The target is the CATRA-Associated Small Protein domain-containing protein from Micromonospora.

Target sequence: MLMNDFGAPGPTEILQYAIDAVNDVGESTLTPEKWEKFVHYMSLMGAALDRGDLAEIQRCRQVIEALQSLHNKTEELPEVQKTRQSEWIREHSERLTERLEQAKAGKTPPAADPRR

Starting antibody Fv, with heavy (HC) and light (LC) chains each numbered sequentially: VH: EVQLVESGGGLVQPGGSLRLSCAASGFTISDAWMNWVRQAPGKGLEWVGEIEPGDDDPTTHYAESVKGRFTISRDDSKNSLYLQMNSLKTEDTAVYYCARITFAARIYDDDDQRKDPWGQGTTVTVSS VL: DIVMTQTPLSLSVTPGQPASISCKSSQSLVSIVGNTNLNWVLQKPGQSPQRLIYEVSNRDSGVPDRFSGSGSGTDFTLKISRVEAEDVGVYYCMQRVIGITFGQGTKLEIK

Here is the predicted structure of the unmutated complex.
């Protein structure tokens, strides 16, 4: 258990927040262009995970969470068609969350800061 | 039918500014990944930048060569894309294309949404 | 940045003969979500670019079946089974994983 509380999330919390966001948004309904944005930002998050870039993981998480905006005049146009996550997207979101879970479980080295 | 028409190119001195426009028809520009791509005389294609779909402060991204000098914006009421170019250099001389470039084409069931239309281009010449 | 390297940069082909263009990326184009955003774009003389192939191997509507794309990871190929006069132009591979990067282009001419 981390005993540290500096007001900024630690690596474990950052990874858990990302997992939660991918799962929560994946269970929603979105327009096709928002599903495209979801796929894009999952790809960026995966790349950030590969290089240990926690700040980028946080940024991608925030963009993904924003896709669930409940209200928008444009989104309420009569022709707006929201769909559930396709099987293709679901398989890929599960692949990403599995990798995030593995990293959270300690497969990522603790000192991955390239600034040193 | 989907169309993109660029305008606003011209001759400008180094250090000057120019604003390019791209009028879109046949689709809603705020639903699309809109891009500027340029081609210097006798050279290949070079990406300039993009603006993401969405109507609340959409995110823009730029090639390193133009970052800080060029700004992409959108006017949804006119269904138009813009490229503001400041601090122009001779190496910015090119034909500038606007294009809709999907990130994940397979998501779309409709051919008109799936395809990536390009405009015919507008020429910018930066010369003393 | 992802660097895209095409070979050859120029190709002169007798009509009816096959042509092949290689594209190599400096890093894998397979996203974590499993798609590979490698496209092929053709610019015919005096025209704007047009996409031929999206996601490695999917032909856009109206693209003749003599065009085919293949590859994985970092190595990709565009093949034309029988070159025709209308195929002349410059072919670019293009990645759309992190930003957009084009290869240098391959100019196809009729011999």

All structures and effects on binding here are computed predictions, presumably reasonable but not measured.

Problem 1. LC Val33 rests against target Met42 and His92, with a backbone hydrogen bond to the latter. How does tyrosine in its place fare?

Solution. It is inferior by the score to the starting baseline. No reliable pose emerges, so contacts cannot explain the result, though the ring may be too bulky.

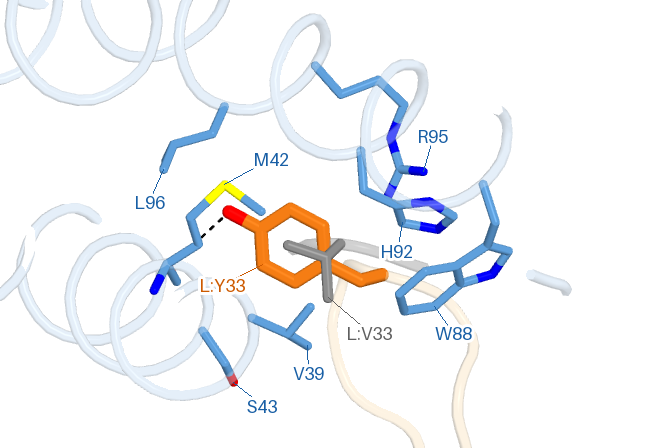
Tyrosine (orange) in place of LC Val33 (gray), with target residues including Met42 and His92 in blue. Throughout, dashed lines are the polar contacts of just the one model drawn; the discussion ignores those that don't recur across predictions.

Problem 2. LC Ile98 grazes target Leu44. What does proline in its place do?

Solution. The score is essentially unchanged, so the baseline stays. Proline's contact is equally marginal, and a new hydrogen bond from HC Gln113 to target Glu33 brings no evident benefit.

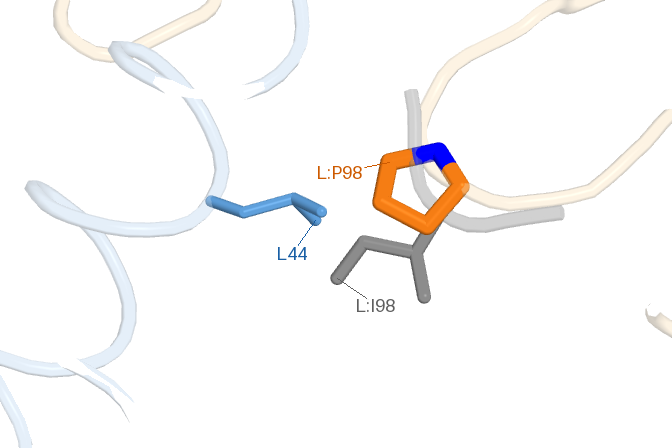
Proline in place of LC Ile98, with target Leu44.

Problem 3. HC Asp56 has no consistent target contact. Does tyrosine in its place matter?

Solution. The trial ties with the baseline and is set aside. Tyrosine also finds no steady partner, which probably explains the tie.

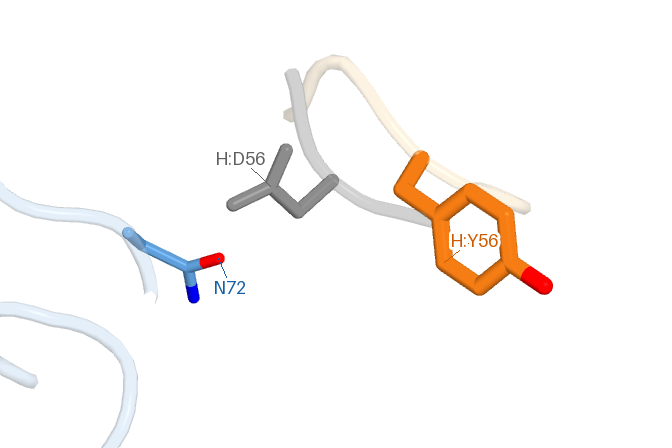
Tyrosine in place of HC Asp56, with target Asn72.

Problem 4. What about proline in place of LC Val33, the residue against target Met42 and His92?

Solution. Superior by the score, this becomes the baseline. Proline meets target His92 and Arg95, LC Ile32 gains target Val39 and His92, and LC Ser31 adds a backbone hydrogen bond to target Ser43. A compact, rigid residue may settle the loop where tyrosine cannot.

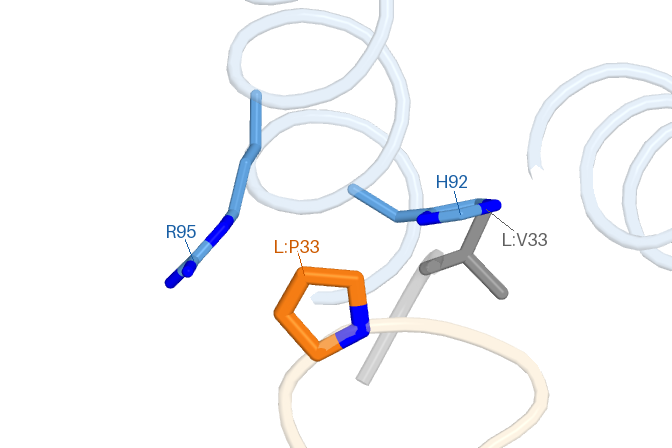
Proline in place of LC Val33, with target His92 and Arg95 and the old binder overlaid on the new pose.

Problem 5. HC Tyr108 lies against target Pro32 and Glu36 and hydrogen-bonds to that glutamate. How does threonine in its place compare?

Solution. It is far inferior by the score. Threonine keeps only target Pro32, and HC Ile107 loses target Trp88, although HC Pro53 and Thr102 gain contacts. Its hydroxyl probably sits too near the backbone to reach the glutamate.

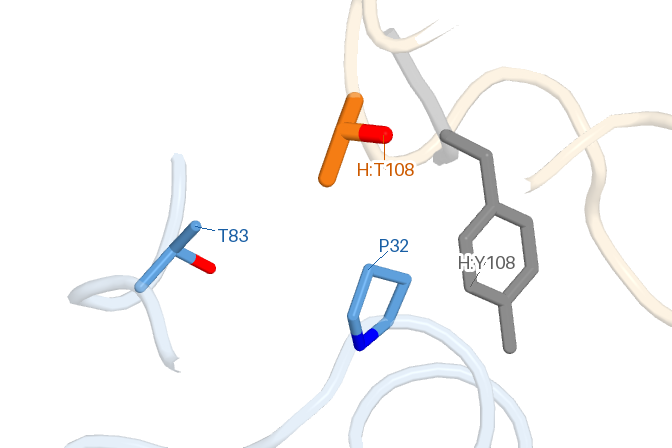
Threonine in place of HC Tyr108, with target Pro32 and Thr83 and the old binder overlaid on the new pose.

Problem 6. HC Thr59 only brushes target Tyr41. What follows from isoleucine in its place?

Solution. The edit is superior by the score and is kept. Isoleucine reaches target Val63, suggesting that a larger, nonpolar side chain suits this hydrophobic spot.

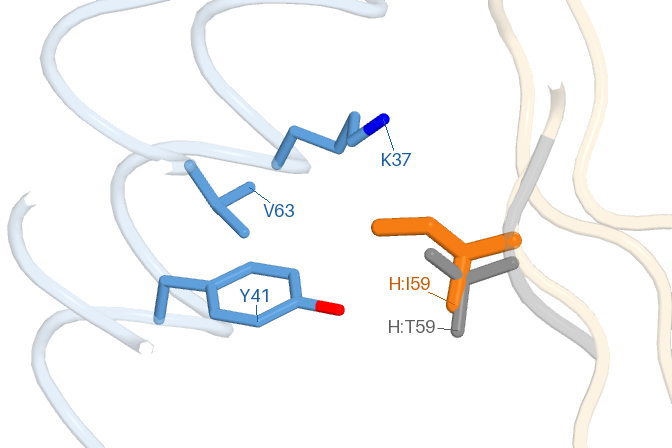
Isoleucine in place of HC Thr59, with target Lys37, Tyr41 and Val63.

Problem 7. In this baseline, LC Asn35 skims target Trp88. How does histidine in its place do?

Solution. The two are about level by the score, and asparagine stays. Histidine lies more fully against the tryptophan, apparently to little advantage.

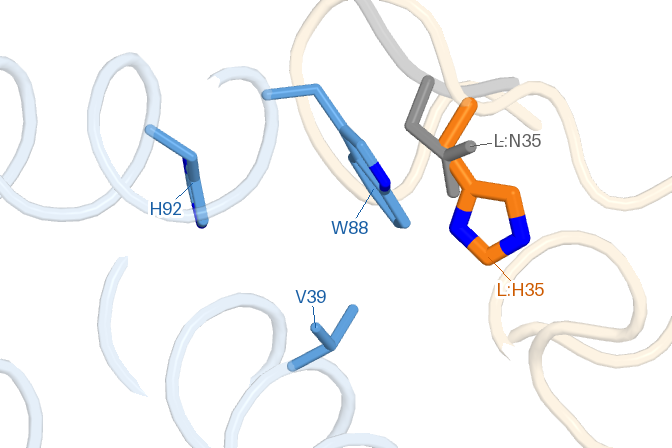
Histidine in place of LC Asn35, with target Val39, Trp88 and His92.

Problem 8. HC Arg106 leans on target Trp88. What happens with asparagine in its place?

Solution. By the score, the variant is inferior. Asparagine hardly reaches the tryptophan and is probably too short to cover its ring.

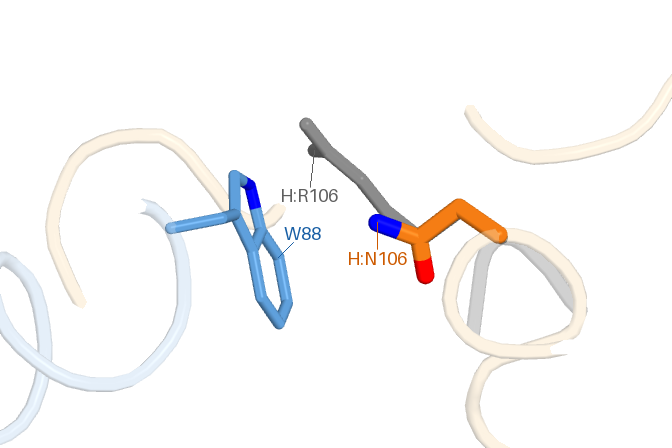
Asparagine in place of HC Arg106, with target Trp88.

Problem 9. LC Ser31 shares a backbone hydrogen bond with target Ser43. What does alanine in its place change?

Solution. The score hardly moves, and serine stays. Alanine makes only glancing contact, so the bond seems to contribute little here.

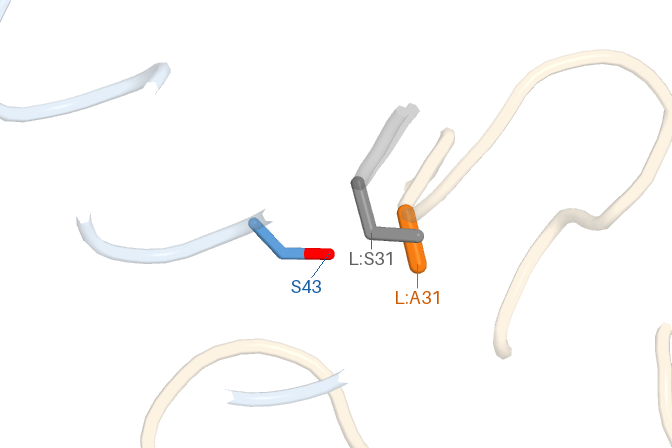
Alanine in place of LC Ser31, with target Ser43.

Problem 10. HC Tyr108 touches target Pro32 and hydrogen-bonds to target Glu36. Where does phenylalanine in its place rank?

Solution. It is inferior to the baseline by the score. The ring contacts target Pro32, Glu33 and Glu36, but the hydrogen bond disappears, and HC Trp33 no longer packs against Glu36. Tyrosine's hydroxyl likely matters as a donor to the carboxylate.

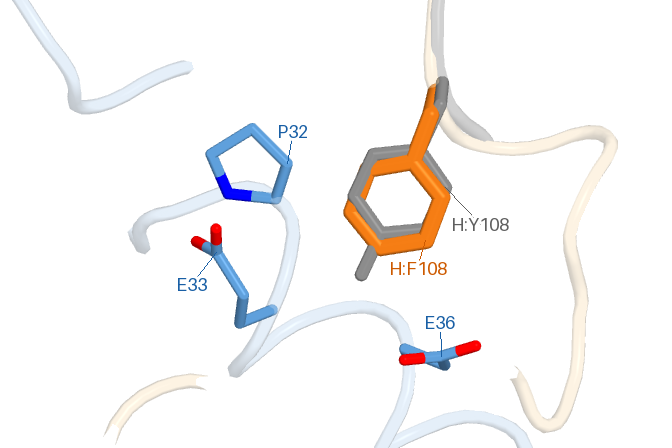
Phenylalanine in place of HC Tyr108, with target Pro32, Glu33 and Glu36.

Problem 11. This trial puts histidine in place of HC Tyr108, the partner of target Pro32 and Glu36, and tyrosine in place of LC Gly34, which has no stable contact. What results?

Solution. The pair is inferior by the score. Histidine preserves the packing and the hydrogen bond. LC Tyr34 makes backbone hydrogen bonds with target Trp88 and His92 and rests on the latter, while LC Ser31 loses its backbone bond to target Ser43. These contacts do not readily explain the decline, and neither edit can be blamed alone.

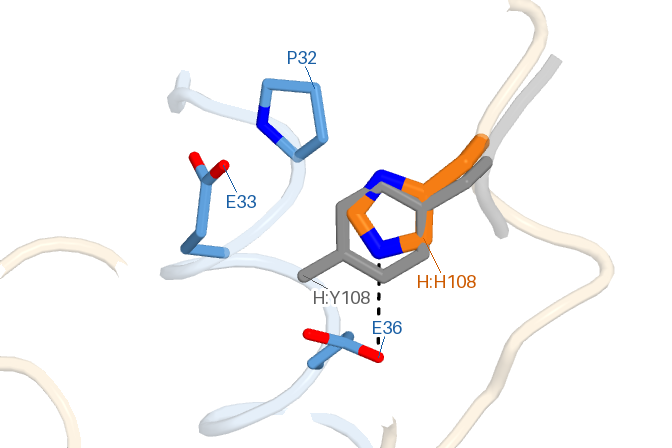
Histidine in place of HC Tyr108, with target Pro32, Glu33 and Glu36.

Problem 12. HC Trp33 covers target Glu36, Lys37 and His40, hydrogen-bonding to the glutamate, while LC Val97 grazes target His40. How do phenylalanine in place of HC Trp33 and leucine in place of LC Val97 fare together?

Solution. They are superior by the score, and both join the baseline. Phenylalanine retains the packing without the hydrogen bond. Leucine and HC Phe103 reach target Ser43, HC Ala104 gains target Val39, and HC Ile107 loses target Pro32. The fit along this helix may be closer, but the credit cannot be divided.

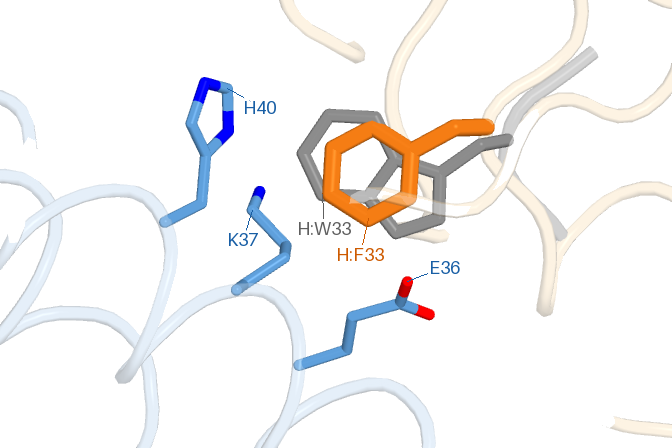
Phenylalanine in place of HC Trp33, with target Glu36, Lys37 and His40.

Problem 13. HC Ile107 sits among target Trp35, Glu36, Trp88 and Ile89. What is the effect of alanine in its place?

Solution. The result is inferior by the score. Alanine merely brushes target Trp88 and Ile89, and LC Asn35 loses its packing on that tryptophan. A methyl group probably leaves this largely hydrophobic pocket underfilled.

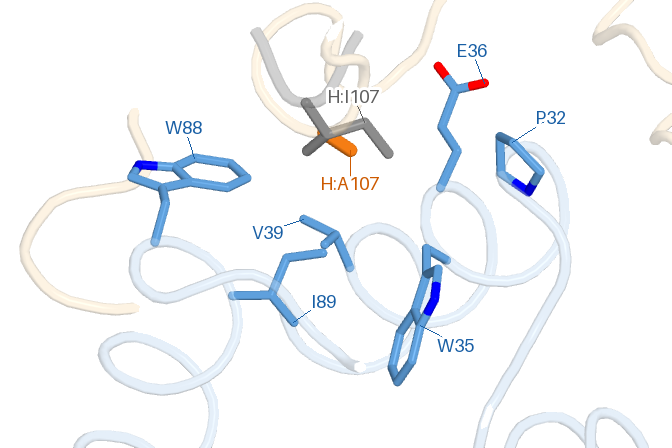
Alanine in place of HC Ile107, with target residues including Trp35, Trp88 and Ile89.

Problem 14. HC Asp31 touches target Glu33, bringing like charges close. How does asparagine in its place compare?

Solution. It scores about the same and is not kept. The contact persists without the negative charge, so any repulsion appears to cost little.

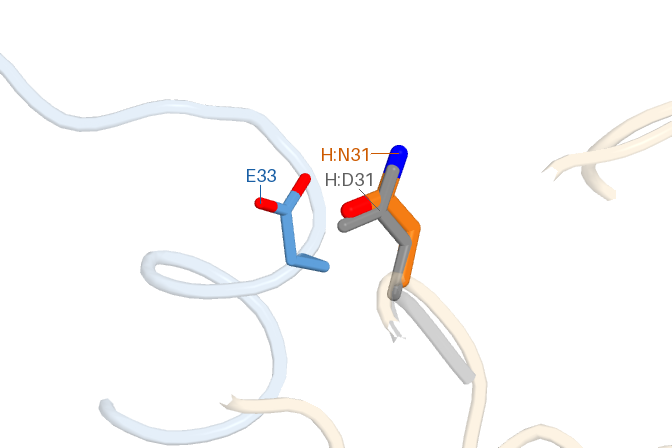
Asparagine in place of HC Asp31, with target Glu33.

Problem 15. HC Phe103 spans target Glu36, Val39, His40 and Ser43, with a backbone hydrogen bond to the glutamate, and LC Val30 skims target Asp50. What comes of tyrosine in place of HC Phe103 plus aspartate in place of LC Val30?

Solution. The pair is comparable by the score, so the baseline stands. Tyrosine keeps the contacts and adds a hydrogen bond to target Ser43, while aspartate remains peripheral. The edits may be neutral or may offset each other.

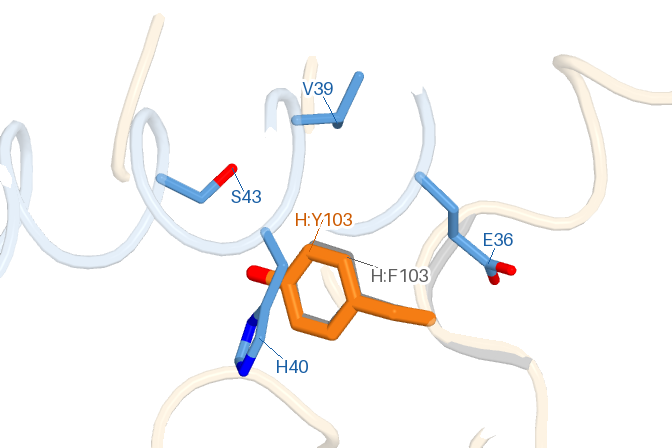
Tyrosine in place of HC Phe103, with target Glu36, Val39, His40 and Ser43.

Problem 16. HC Arg106 still rests on target Trp88. How does glutamine in its place fare?

Solution. Glutamine is superior by the score and is kept. It stays against the tryptophan. Elsewhere, LC Leu97 gains target Ala47, and LC Pro33 gains target Arg99 while losing a backbone hydrogen bond to target His92. Glutamine plausibly has the reach that asparagine lacks, without arginine's charge and with less flexibility.

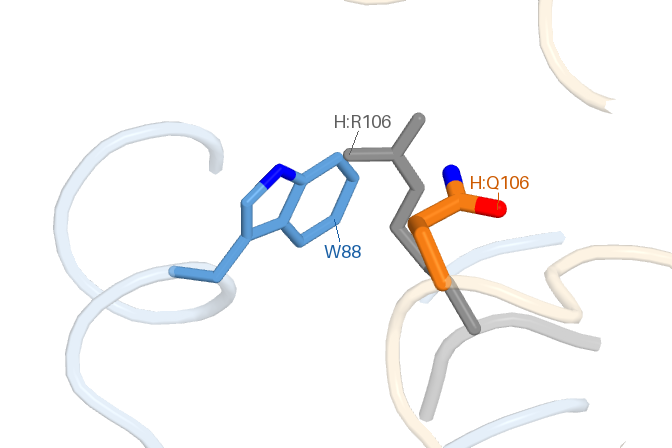
Glutamine in place of HC Arg106, with target Trp88.

The best design, far superior to the start by the score, carries HC Phe33, Ile59 and Gln106 with LC Pro33 and Leu97: VH: EVQLVESGGGLVQPGGSLRLSCAASGFTISDAFMNWVRQAPGKGLEWVGEIEPGDDDPITHYAESVKGRFTISRDDSKNSLYLQMNSLKTEDTAVYYCARITFAAQIYDDDDQRKDPWGQGTTVTVSS VL: DIVMTQTPLSLSVTPGQPASISCKSSQSLVSIPGNTNLNWVLQKPGQSPQRLIYEVSNRDSGVPDRFSGSGSGTDFTLKISRVEAEDVGVYYCMQRLIGITFGQGTKLEIK

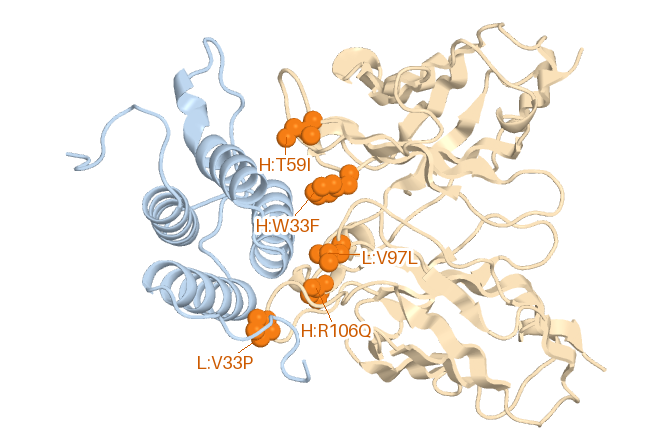
The final complex, with the target pale blue, the binder pale orange and side chains that differ from the start as orange spheres.

The predictions favor a binder that covers the target helix around Glu36 with aromatic rings at HC 33, 103 and 108. Tyrosine suits HC 108, apparently by combining packing with a hydrogen bond to that glutamate. Nearby, HC Glu52, never varied, forms a salt bridge with target Lys37.

They also favor substantial aliphatic side chains at HC 107, among target Trp35, Trp88 and Ile89, and at HC 59, against target Val63. Glutamine at HC 106 reaches target Trp88, and compact proline suits LC 33, beside target Arg95 and Arg99. LC Leu97 is supported only in combination with HC Phe33.

For predicted binding, avoid tyrosine at LC 33, short side chains at HC 106 and 107, and loss of the hydrogen bond at HC 108. An added contact or a removed like charge does not by itself ensure a superior design.